# Editing a nanobody against a MarR-type protein

The target was an HTH marR-type domain-containing protein from an Acidobacteriota bacterium.

Target sequence: MPDHERDLVSGVIQLANLLTRRLAPIFERAKVTPQQWSILAALEDSESSMTLAGLARKLMVSKQNMTGMIARLEQLGLAERNEDPKDLRSSRVQLTRRGRALVEKLRPLYEDWCGKLGHDVPEREIAALTRTVDRLISELEQG

Starting nanobody, numbered sequentially along the chain: QVQLVESGGGLVQPGRSLRLSCAASGYEVGFSYNAWYRQAPGKQRELVASITRFGSLEYADSVKGRFTISRDNGKNTVYLQMNSLKPEDTAVYYCNVGVDKYWGQGTQVTVSS

This is the structural model for those sequences.
């Protein structure tokens, strides 16, 4: 008996792996991974800094993994951490000027790539899939 | 428990503005699907405006350019700014969070002379 839910789980995992591999060339000269790009894009959309915990939650990665990715972005001069002098346990992350400039340069390339990905798939099917993915994410967040 | 409390509805004259609010507790609106739907008497509930988990906005054609969905993550609240209101906008407006998952009780908007 076919199990469409099992097929979906396997397919999503395979698709995510392929997307990561096929997006990597867009960001290669900037020396960032597609996951690090997601961090930079999230920070550009913010008027202010975000905490490490908030970024980890938004991007659905462990806090340990987020810490490593931020450290790499700091080494590249693209992001920086700021502390509240009264609460040294709190760290907020924001883009540097170089980081903001990089995001502005790369975002059109990323968006163009995304548009080409769906070229042979009807737009209504992409929209329905996006809604289903959102629903599944919401269910998994609640346990 | 997840609770959604809508407010800001009322009776207004055509051409005026209202701002609806949907205050959420027990669920973060900032990283989820948020939407406003409406239902006029005798009609099916229809999507008015939404913002996806990924940031994409959608508006019904009948409200495009007049209504704006937004959210304030610090207050965990979703808004619908409704400008240039018309009698056709008369309906009960419902907040939805989590793609059809959680719904508010509805707030009445009536646009008439």
């Amino acid at each position: 008996m076919p199990d469409h839910e099992r097929d979906l789980v396997s397919g999503v995992i395979q698709l995510a792996n392929l997307l990561t591999r096929r997006l990597a060339p867009i960001f290669e000269r900037a020396k960032v991974t597609p996951q690090q790009w997601s961090i930079l894009a999230a920070l550009e959309d913010s008027e202010s800094s975000m905490t490490l915990a908030g970024l980890a939650r938004k991007l659905m990665v462990s806090k340990q993994n987020m810490t490593g990715m931020i450290a790499r972005l700091e080494q590249l001069g693209l992001a920086e951490r700021n502390e509240d002098p009264k609460d040294l346990r709190s760290s907020r992350v924001q883009l540097t000027r170089r980081g903001r400039a990089l995001v502005e340069k790369l975002r059109p390339l990323y968006e163009d790539w995304c548009g080409k990905l769906g070229h042979d798939v009807p737009e209504r099917e992409i929209a329905a899939l996006t809604r289903t993915v959102d629903r599944l994410i919401s269910e998994l967040e609640q346990g | 428990q997840v609770q959604l409390v809508e407010s800001g509805g009322g009776l207004v004259q055509p051409g005026r503005s209202l701002r609806l609010s949907c205050a959420a507790s027990g669920y973060e609106v900032g990283f989820s699907y948020n939407a406003w739907y409406r239902q006029a008497p005798g009609k099916q509930r229809e999507l008015v405006a939404s913002i996806t988990r990924f940031g994409s906005l959608e508006y019904a054609d009948s409200v495009k350019g007049r209504f704006t969905i937004s959210r304030d993550n610090g207050k965990n609240t979703v808004y619908l700014q409704m400008n240039s209101l018309k009698p056709e906008d008369t309906a009960v407006y419902y907040c939805n969070v989590g793609v059809d998952k959680y719904w508010g009780q509805g707030t009445q908007v009536t646009v008439s002379s």

Every structure and binding outcome here was computed, and none was measured.

## 1. Y27W+T52F

We began with Y27W in CDR1 and T52F in CDR2, which together were predicted to strengthen binding. The binder's T52 had only grazed target D134, whereas F52 lay against target T130 and R131, whose carbon atoms offer a ring some nonpolar surface. Binder W27 traded light contact with target S138 and E141 for light contact with Q142. Nearby, binder Y33 gained target R131 and D134, while binder F54 left T130. The new packing plausibly helped, though neither edit was isolated. This pair became the incumbent.

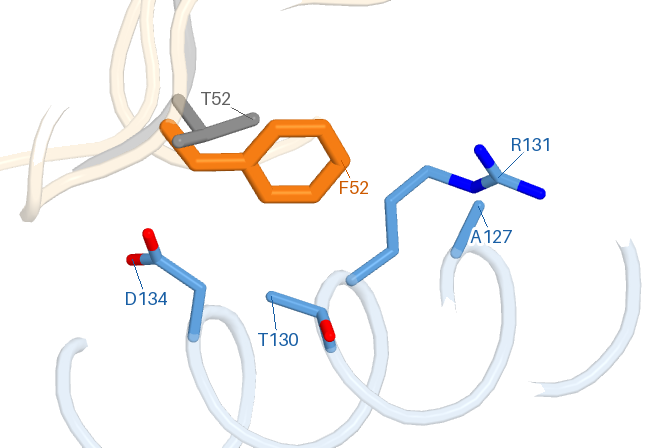
T52F near target A127, T130, R131 and D134, with the old side chain gray, the new one orange and target residues blue. Each close-up shows one of several predicted models, with close polar atoms joined by dashes; some don't hold up in repeat predictions, and the text doesn't count them.

## 2. R53D

Next came R53D in CDR2, and predicted affinity fell steeply. The binder's arginine had formed salt bridges with target D134 and E141, touched I137, and hydrogen-bonded to D134 through the backbone. With aspartate, the complex could not be modelled reliably. A short, negative side chain probably suited neither the acids nor the isoleucine.

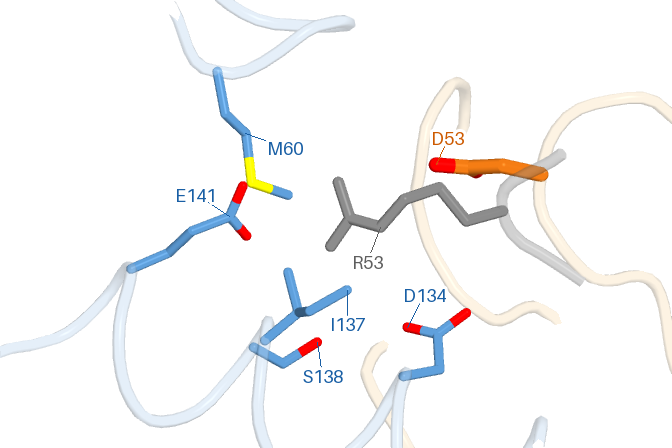
R53D laid onto the earlier design's pose, near target M60, D134, I137 and E141.

## 3. Y33K+F52D

The predicted effect of Y33K in CDR1 with F52D in CDR2 was strongly negative. The binder's Y33 had rested against target R131 and D134, and its F52 against T130 and R131. With both rings replaced by charges, no dependable binding arrangement emerged. Charges opposite to those of D134 and R131 apparently could not make up for the aromatic surface.

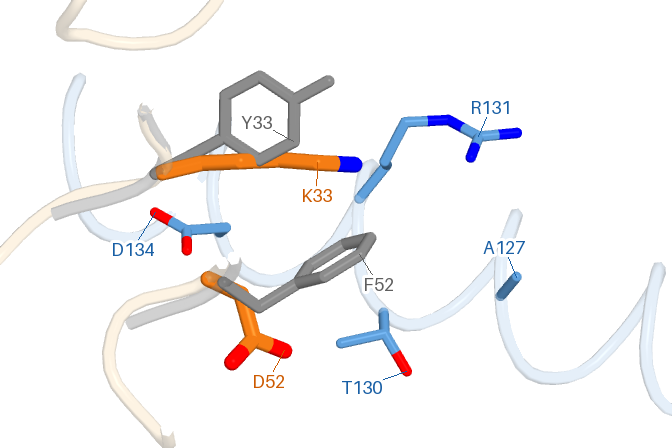
F52D and Y33K laid onto the earlier design's pose, near target T130, R131 and D134.

## 4. G30T+D100Y

G30T in CDR1 and D100Y in CDR3 left predicted affinity about level. Binder G30 had brushed target K58, and threonine found no consistent partner. Binder D100 gave up its salt bridge to target R135, while the tyrosine only skimmed R131 and R135. That bridge seemed dispensable, and the incumbent stayed.

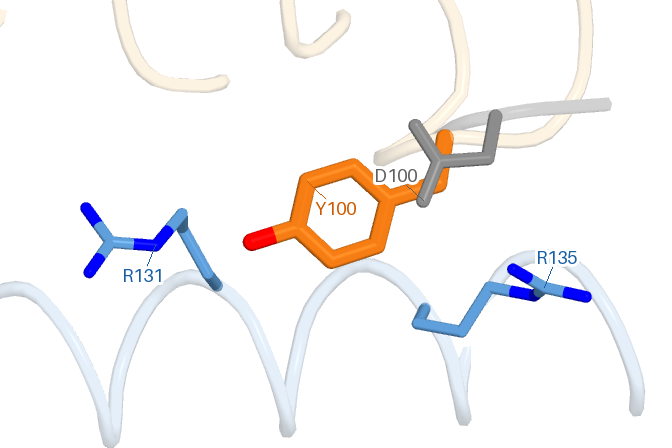
D100Y beside target R131 and R135.

## 5. R53L

R53L, on its own, was expected to help. The binder lost its salt bridges to target D134 and E141, but leucine nestled against M60, D134 and I137 and kept the backbone hydrogen bond to D134. Methionine and isoleucine are hydrophobic, so this patch seemed to value nonpolar contact above charge pairing.

Elsewhere, binder W27 and E28 settled against target Q142, with E28 adding a backbone hydrogen bond, while binder Y33 lost its packing with target D134 and binder D100 its bridge to R135. L53 joined the incumbent.

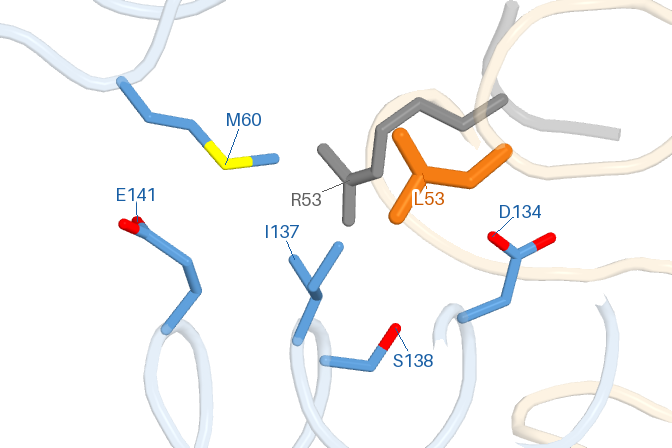
R53L among target M60, D134, I137, S138 and E141.

## 6. F54K+G98N

With F54K in CDR2 and G98N in CDR3, predicted affinity rose. The binder's G98 had hardly reached target R135, but N98 hydrogen-bonded to target E139, a natural pairing of amide and carboxylate. Binder F54 had leaned on target I137, whereas K54 merely brushed target K58.

Binder W27 also reached target G143, and binder K101 met R135 and E139, although binder E28 lost its packing against Q142. The new hydrogen bond was an appealing explanation, but the edits came together, and both were carried forward.

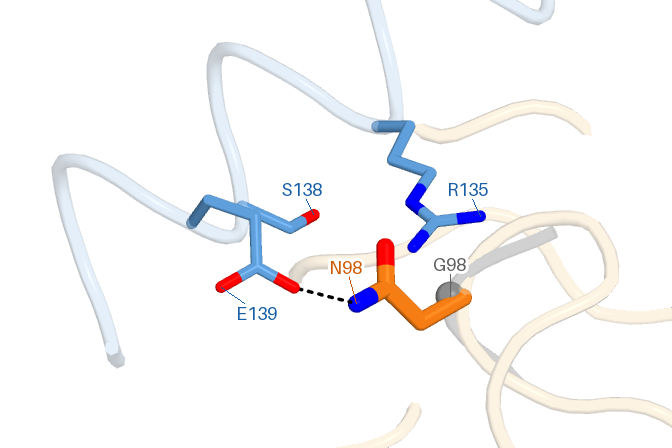
G98N near target R135, S138 and E139.

## 7. S32Q+L53N

S32Q in CDR1 with L53N was predicted to weaken binding greatly. Binder S32 had sat lightly by target S138 and Q142, and binder L53 had covered M60, D134 and I137. The variant gave no trustworthy complex. Asparagine is close to leucine in size but polar, so it may have failed the hydrophobic patch. The longer glutamine may also have been crowded.

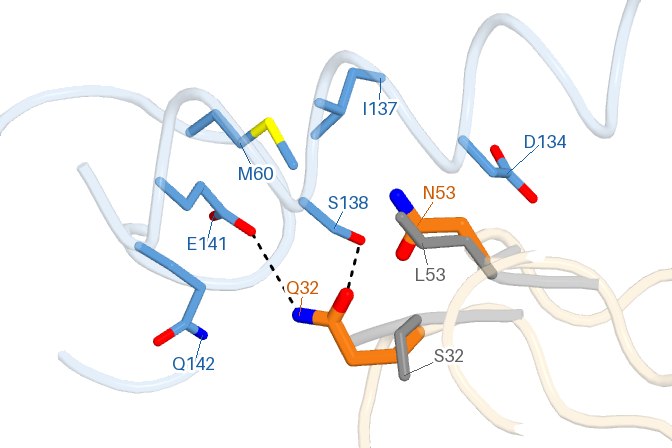
L53N and S32Q near target M60, D134, I137, S138 and Q142.

## 8. E28G+F31I

Two CDR1 edits, E28G+F31I, were expected to hurt badly. Binder E28 had made a salt bridge to target R57 and a backbone hydrogen bond to Q142, and glycine held neither. Binder F31 had lain against target R57, with backbone hydrogen bonds to S138 and Q142. I31 kept the bond to S138 and touched Q142, but left R57. Binder W27 also lost target G143. A missing ring, a more flexible loop, or both could have been responsible.

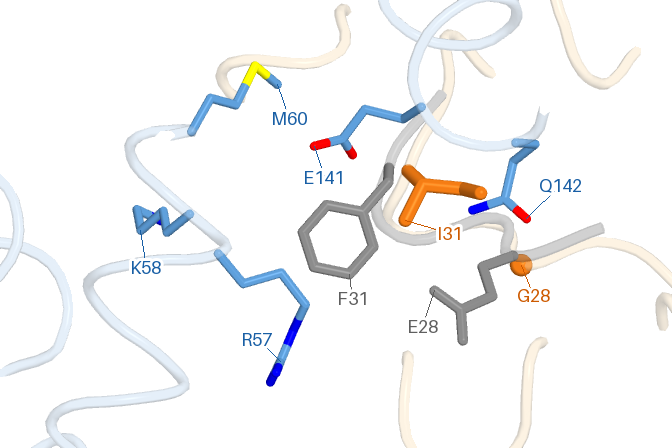
F31I and E28G near target R57, K58, M60 and Q142.

## 9. L53I

For L53I, the predicted effect was neutral. The binder's isoleucine kept target D134 and I137, including the backbone hydrogen bond, but lost M60. Binder S32 gained a hydrogen bond to target Q142, and binder F52 reached D134. Either branched hydrophobic side chain seemed to serve, and the incumbent kept leucine.

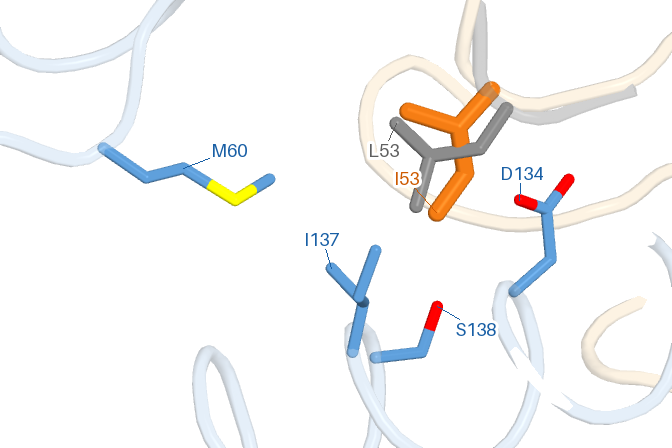
L53I beside target M60, D134, I137 and S138.

## 10. Y33R+V99A

Predicted affinity dropped sharply with Y33R and the CDR3 edit V99A. Binder Y33 had rested on target R131, and binder V99 on R131 and R135, with a backbone hydrogen bond to the latter. The variant's placement was too uncertain to read contacts from. An arginine facing target R131 could have been repelled, but this round could not separate that from the trimmed valine.

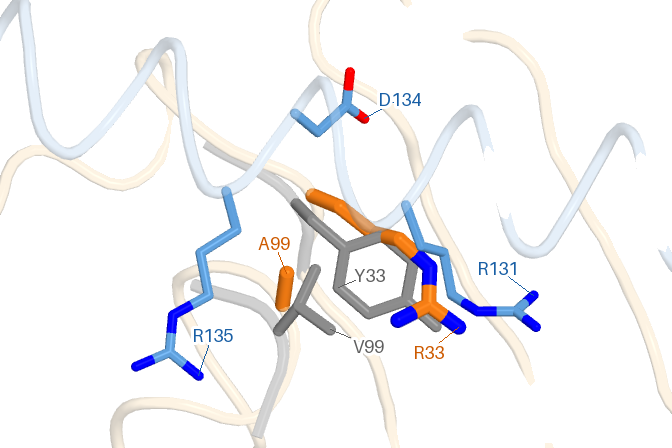
V99A and Y33R laid onto the earlier design's pose, near target R131, D134 and R135.

## 11. V99S

V99S alone made little difference to predicted affinity. The binder's serine still touched target R135, though without the backbone hydrogen bond, and replaced valine's packing on R131 with a hydrogen bond to that residue's backbone. A small polar side chain was evidently tolerated, but the incumbent retained valine.

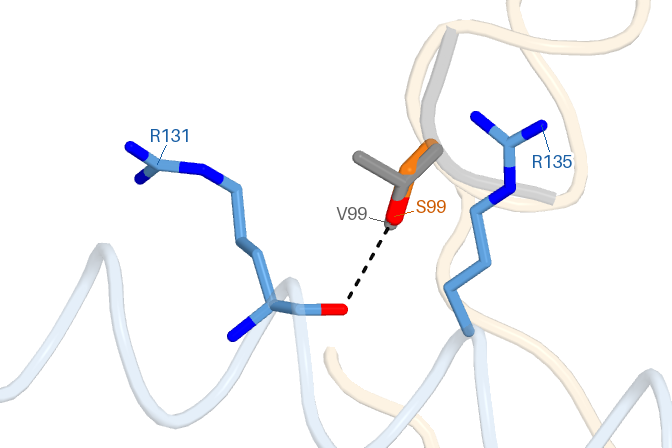
V99S beside target R131 and R135.

## 12. Y33W+N98D

Y33W+N98D had a strongly negative predicted effect. In the incumbent, binder Y33 met target R131 and binder N98 bonded to target E139, but the variant could not be placed with any certainty. Aspartate would have swapped a hydrogen-bond donor for a negative charge facing a glutamate. Tryptophan might also have been too bulky, so the cause stayed open.

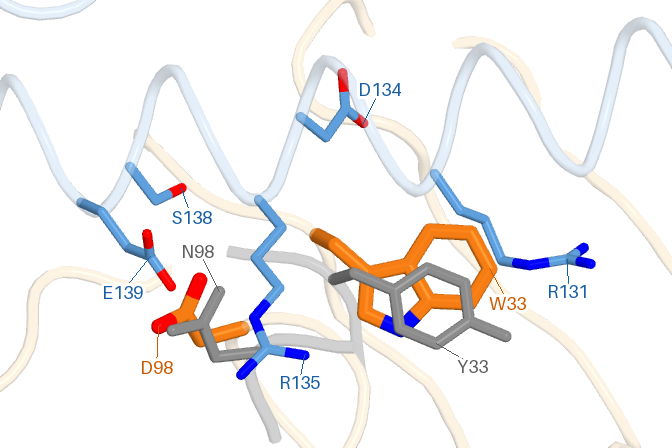
N98D and Y33W near target R131, D134, R135 and E139.

## 13. W27Y+N98G

Restoring two starting residues with W27Y+N98G was predicted to weaken binding substantially. Binder W27 had spread across target S138, Q142 and G143, whereas tyrosine offered just a hydrogen bond to S138. Binder G98 lost the link to target E139. The backbone hydrogen bonds from binder E28 and F31 to target Q142 vanished, as did F31's to S138. New contacts with target K58, R131 and A127 did not compensate, which suggested that the grip on the target's C-terminal end mattered.

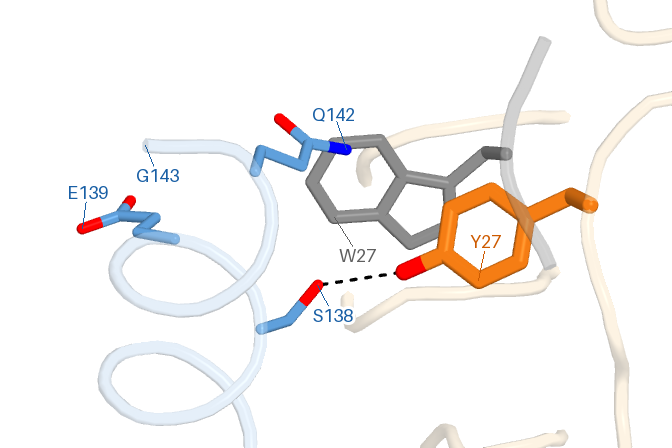
W27Y near target S138, E139, Q142 and G143.

## 14. F52Y+D100S

With F52Y+D100S, predicted binding was essentially unchanged. The binder's Y52 preserved the ring's contact with target T130 and R131 and added a hydrogen bond to R131. Binder S100, like the aspartate before it, only grazed target R135. The ring seemed to matter more than the hydroxyl, and neither edit was kept.

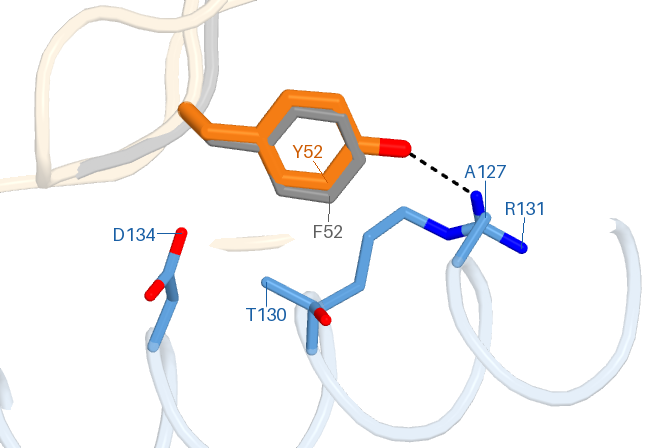
F52Y near target A127, T130, R131 and D134.

## 15. E28S+V99A

E28S+V99A was expected neither to help nor to hurt appreciably. Binder S28 lost the salt bridge to target R57 but kept the backbone bond to Q142, and binder A99 reproduced valine's contacts with target R131 and R135. Binder W27 gained a hydrogen bond to target S138 and binder F31 reached M60, while binder E58 lost its bridge to R131.

The incumbent stayed, but we could now reread two rounds. Y33R became the likelier cause in round 10, and the lost R57 bridge alone seemed unlikely to explain round 8.

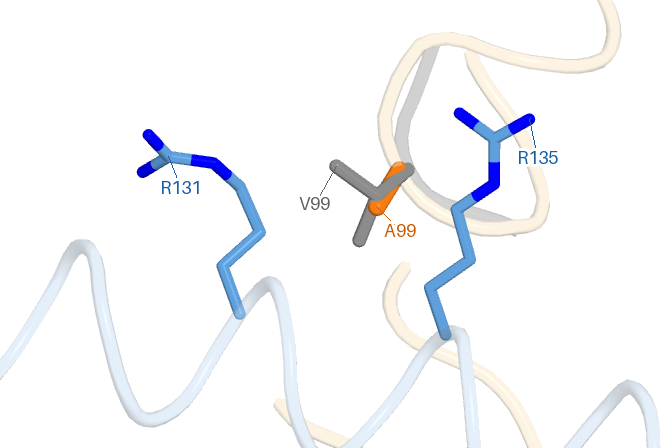
V99A beside target R131 and R135.

## 16. W27Y+L53R

Under W27Y+L53R, predicted affinity fell. The binder's R53 kept leucine's contacts with target M60, D134 and I137, presumably using its long carbon stem, and added a salt bridge to D134. Binder Y27 touched target Q142 and bonded to the backbone of G143, but lacked tryptophan's contact with S138. As in round 13, binder F31 lost both backbone hydrogen bonds. That hinted that W27 supported the loop, although leucine had already outperformed arginine in round 5.

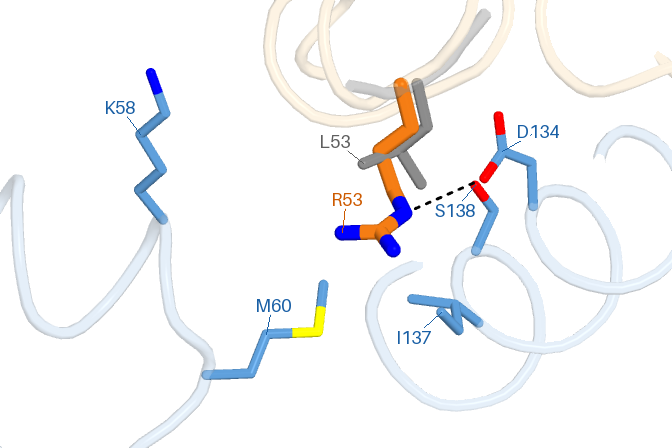
L53R among target K58, M60, D134, I137 and S138.

## 17. E58Q+N98Y

E58Q in CDR2 with N98Y was expected to hurt considerably. Binder E58 had formed a salt bridge with target R131, while glutamine only skimmed A127. Binder Y98 lay against target S138, E139 and Q142 but lost the hydrogen bond to E139. Binder W27 slipped off target S138 and G143, and binder E28 lost its bond to Q142, despite gains elsewhere at target R131 and A127. Since the E58 bridge had vanished harmlessly in round 15, a bulky Y98 displacing CDR1 was the more plausible explanation.

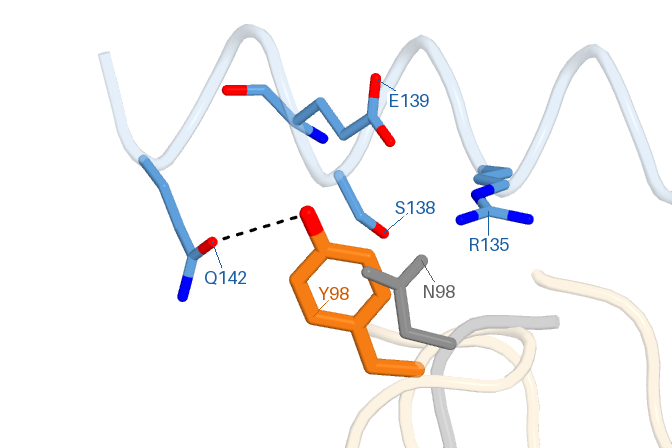
N98Y near target R135, S138, E139 and Q142.

## What this target wants from a binder

The best design was the incumbent from round 6, carrying Y27W+T52F+R53L+F54K+G98N. Its interface was modelled with confidence, and its predicted binding was far stronger than that of the starting nanobody.

Final sequence: QVQLVESGGGLVQPGRSLRLSCAASGWEVGFSYNAWYRQAPGKQRELVASIFLKGSLEYADSVKGRFTISRDNGKNTVYLQMNSLKPEDTAVYYCNVNVDKYWGQGTQVTVSS

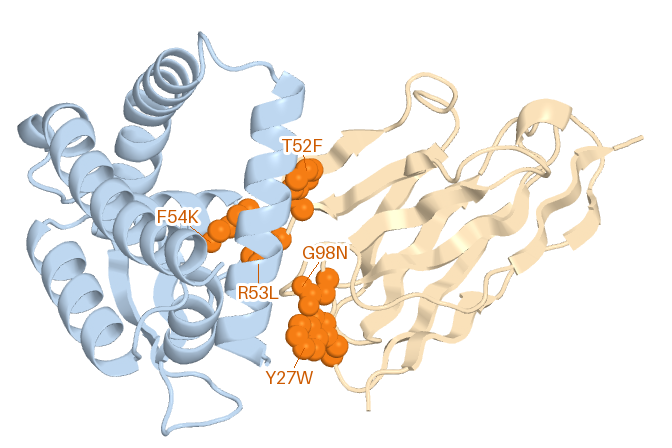
The whole final complex, with the target pale blue, the binder pale orange and side chains that differ from the start as orange spheres.

The predictions favored a binder that covered the target's C-terminal helix with nonpolar side chains and a few well-placed hydrogen bonds. The clearest case was binder position 53, where leucine or isoleucine suited the patch around target D134 and I137, and arginine did less well.

On evidence from paired edits, they also favored phenylalanine or tyrosine at binder position 52 and tyrosine at 33, against target T130 and R131. Near target S138 to G143, they favored binder W27, F31 with its backbone hydrogen bonds, and N98 as a compact donor to target E139.

Binder position 99 accepted valine, alanine or serine, and 100 was permissive. Salt bridges from binder positions 28, 58 and 100 could each be lost with little predicted cost.

Above all, the predictions argued against aspartate at binder position 53. More tentatively, they discouraged asparagine there, charges in place of the rings at 33 and 52, an acid or a bulky ring at 98, and edits that loosened CDR1's hold on the end of the target.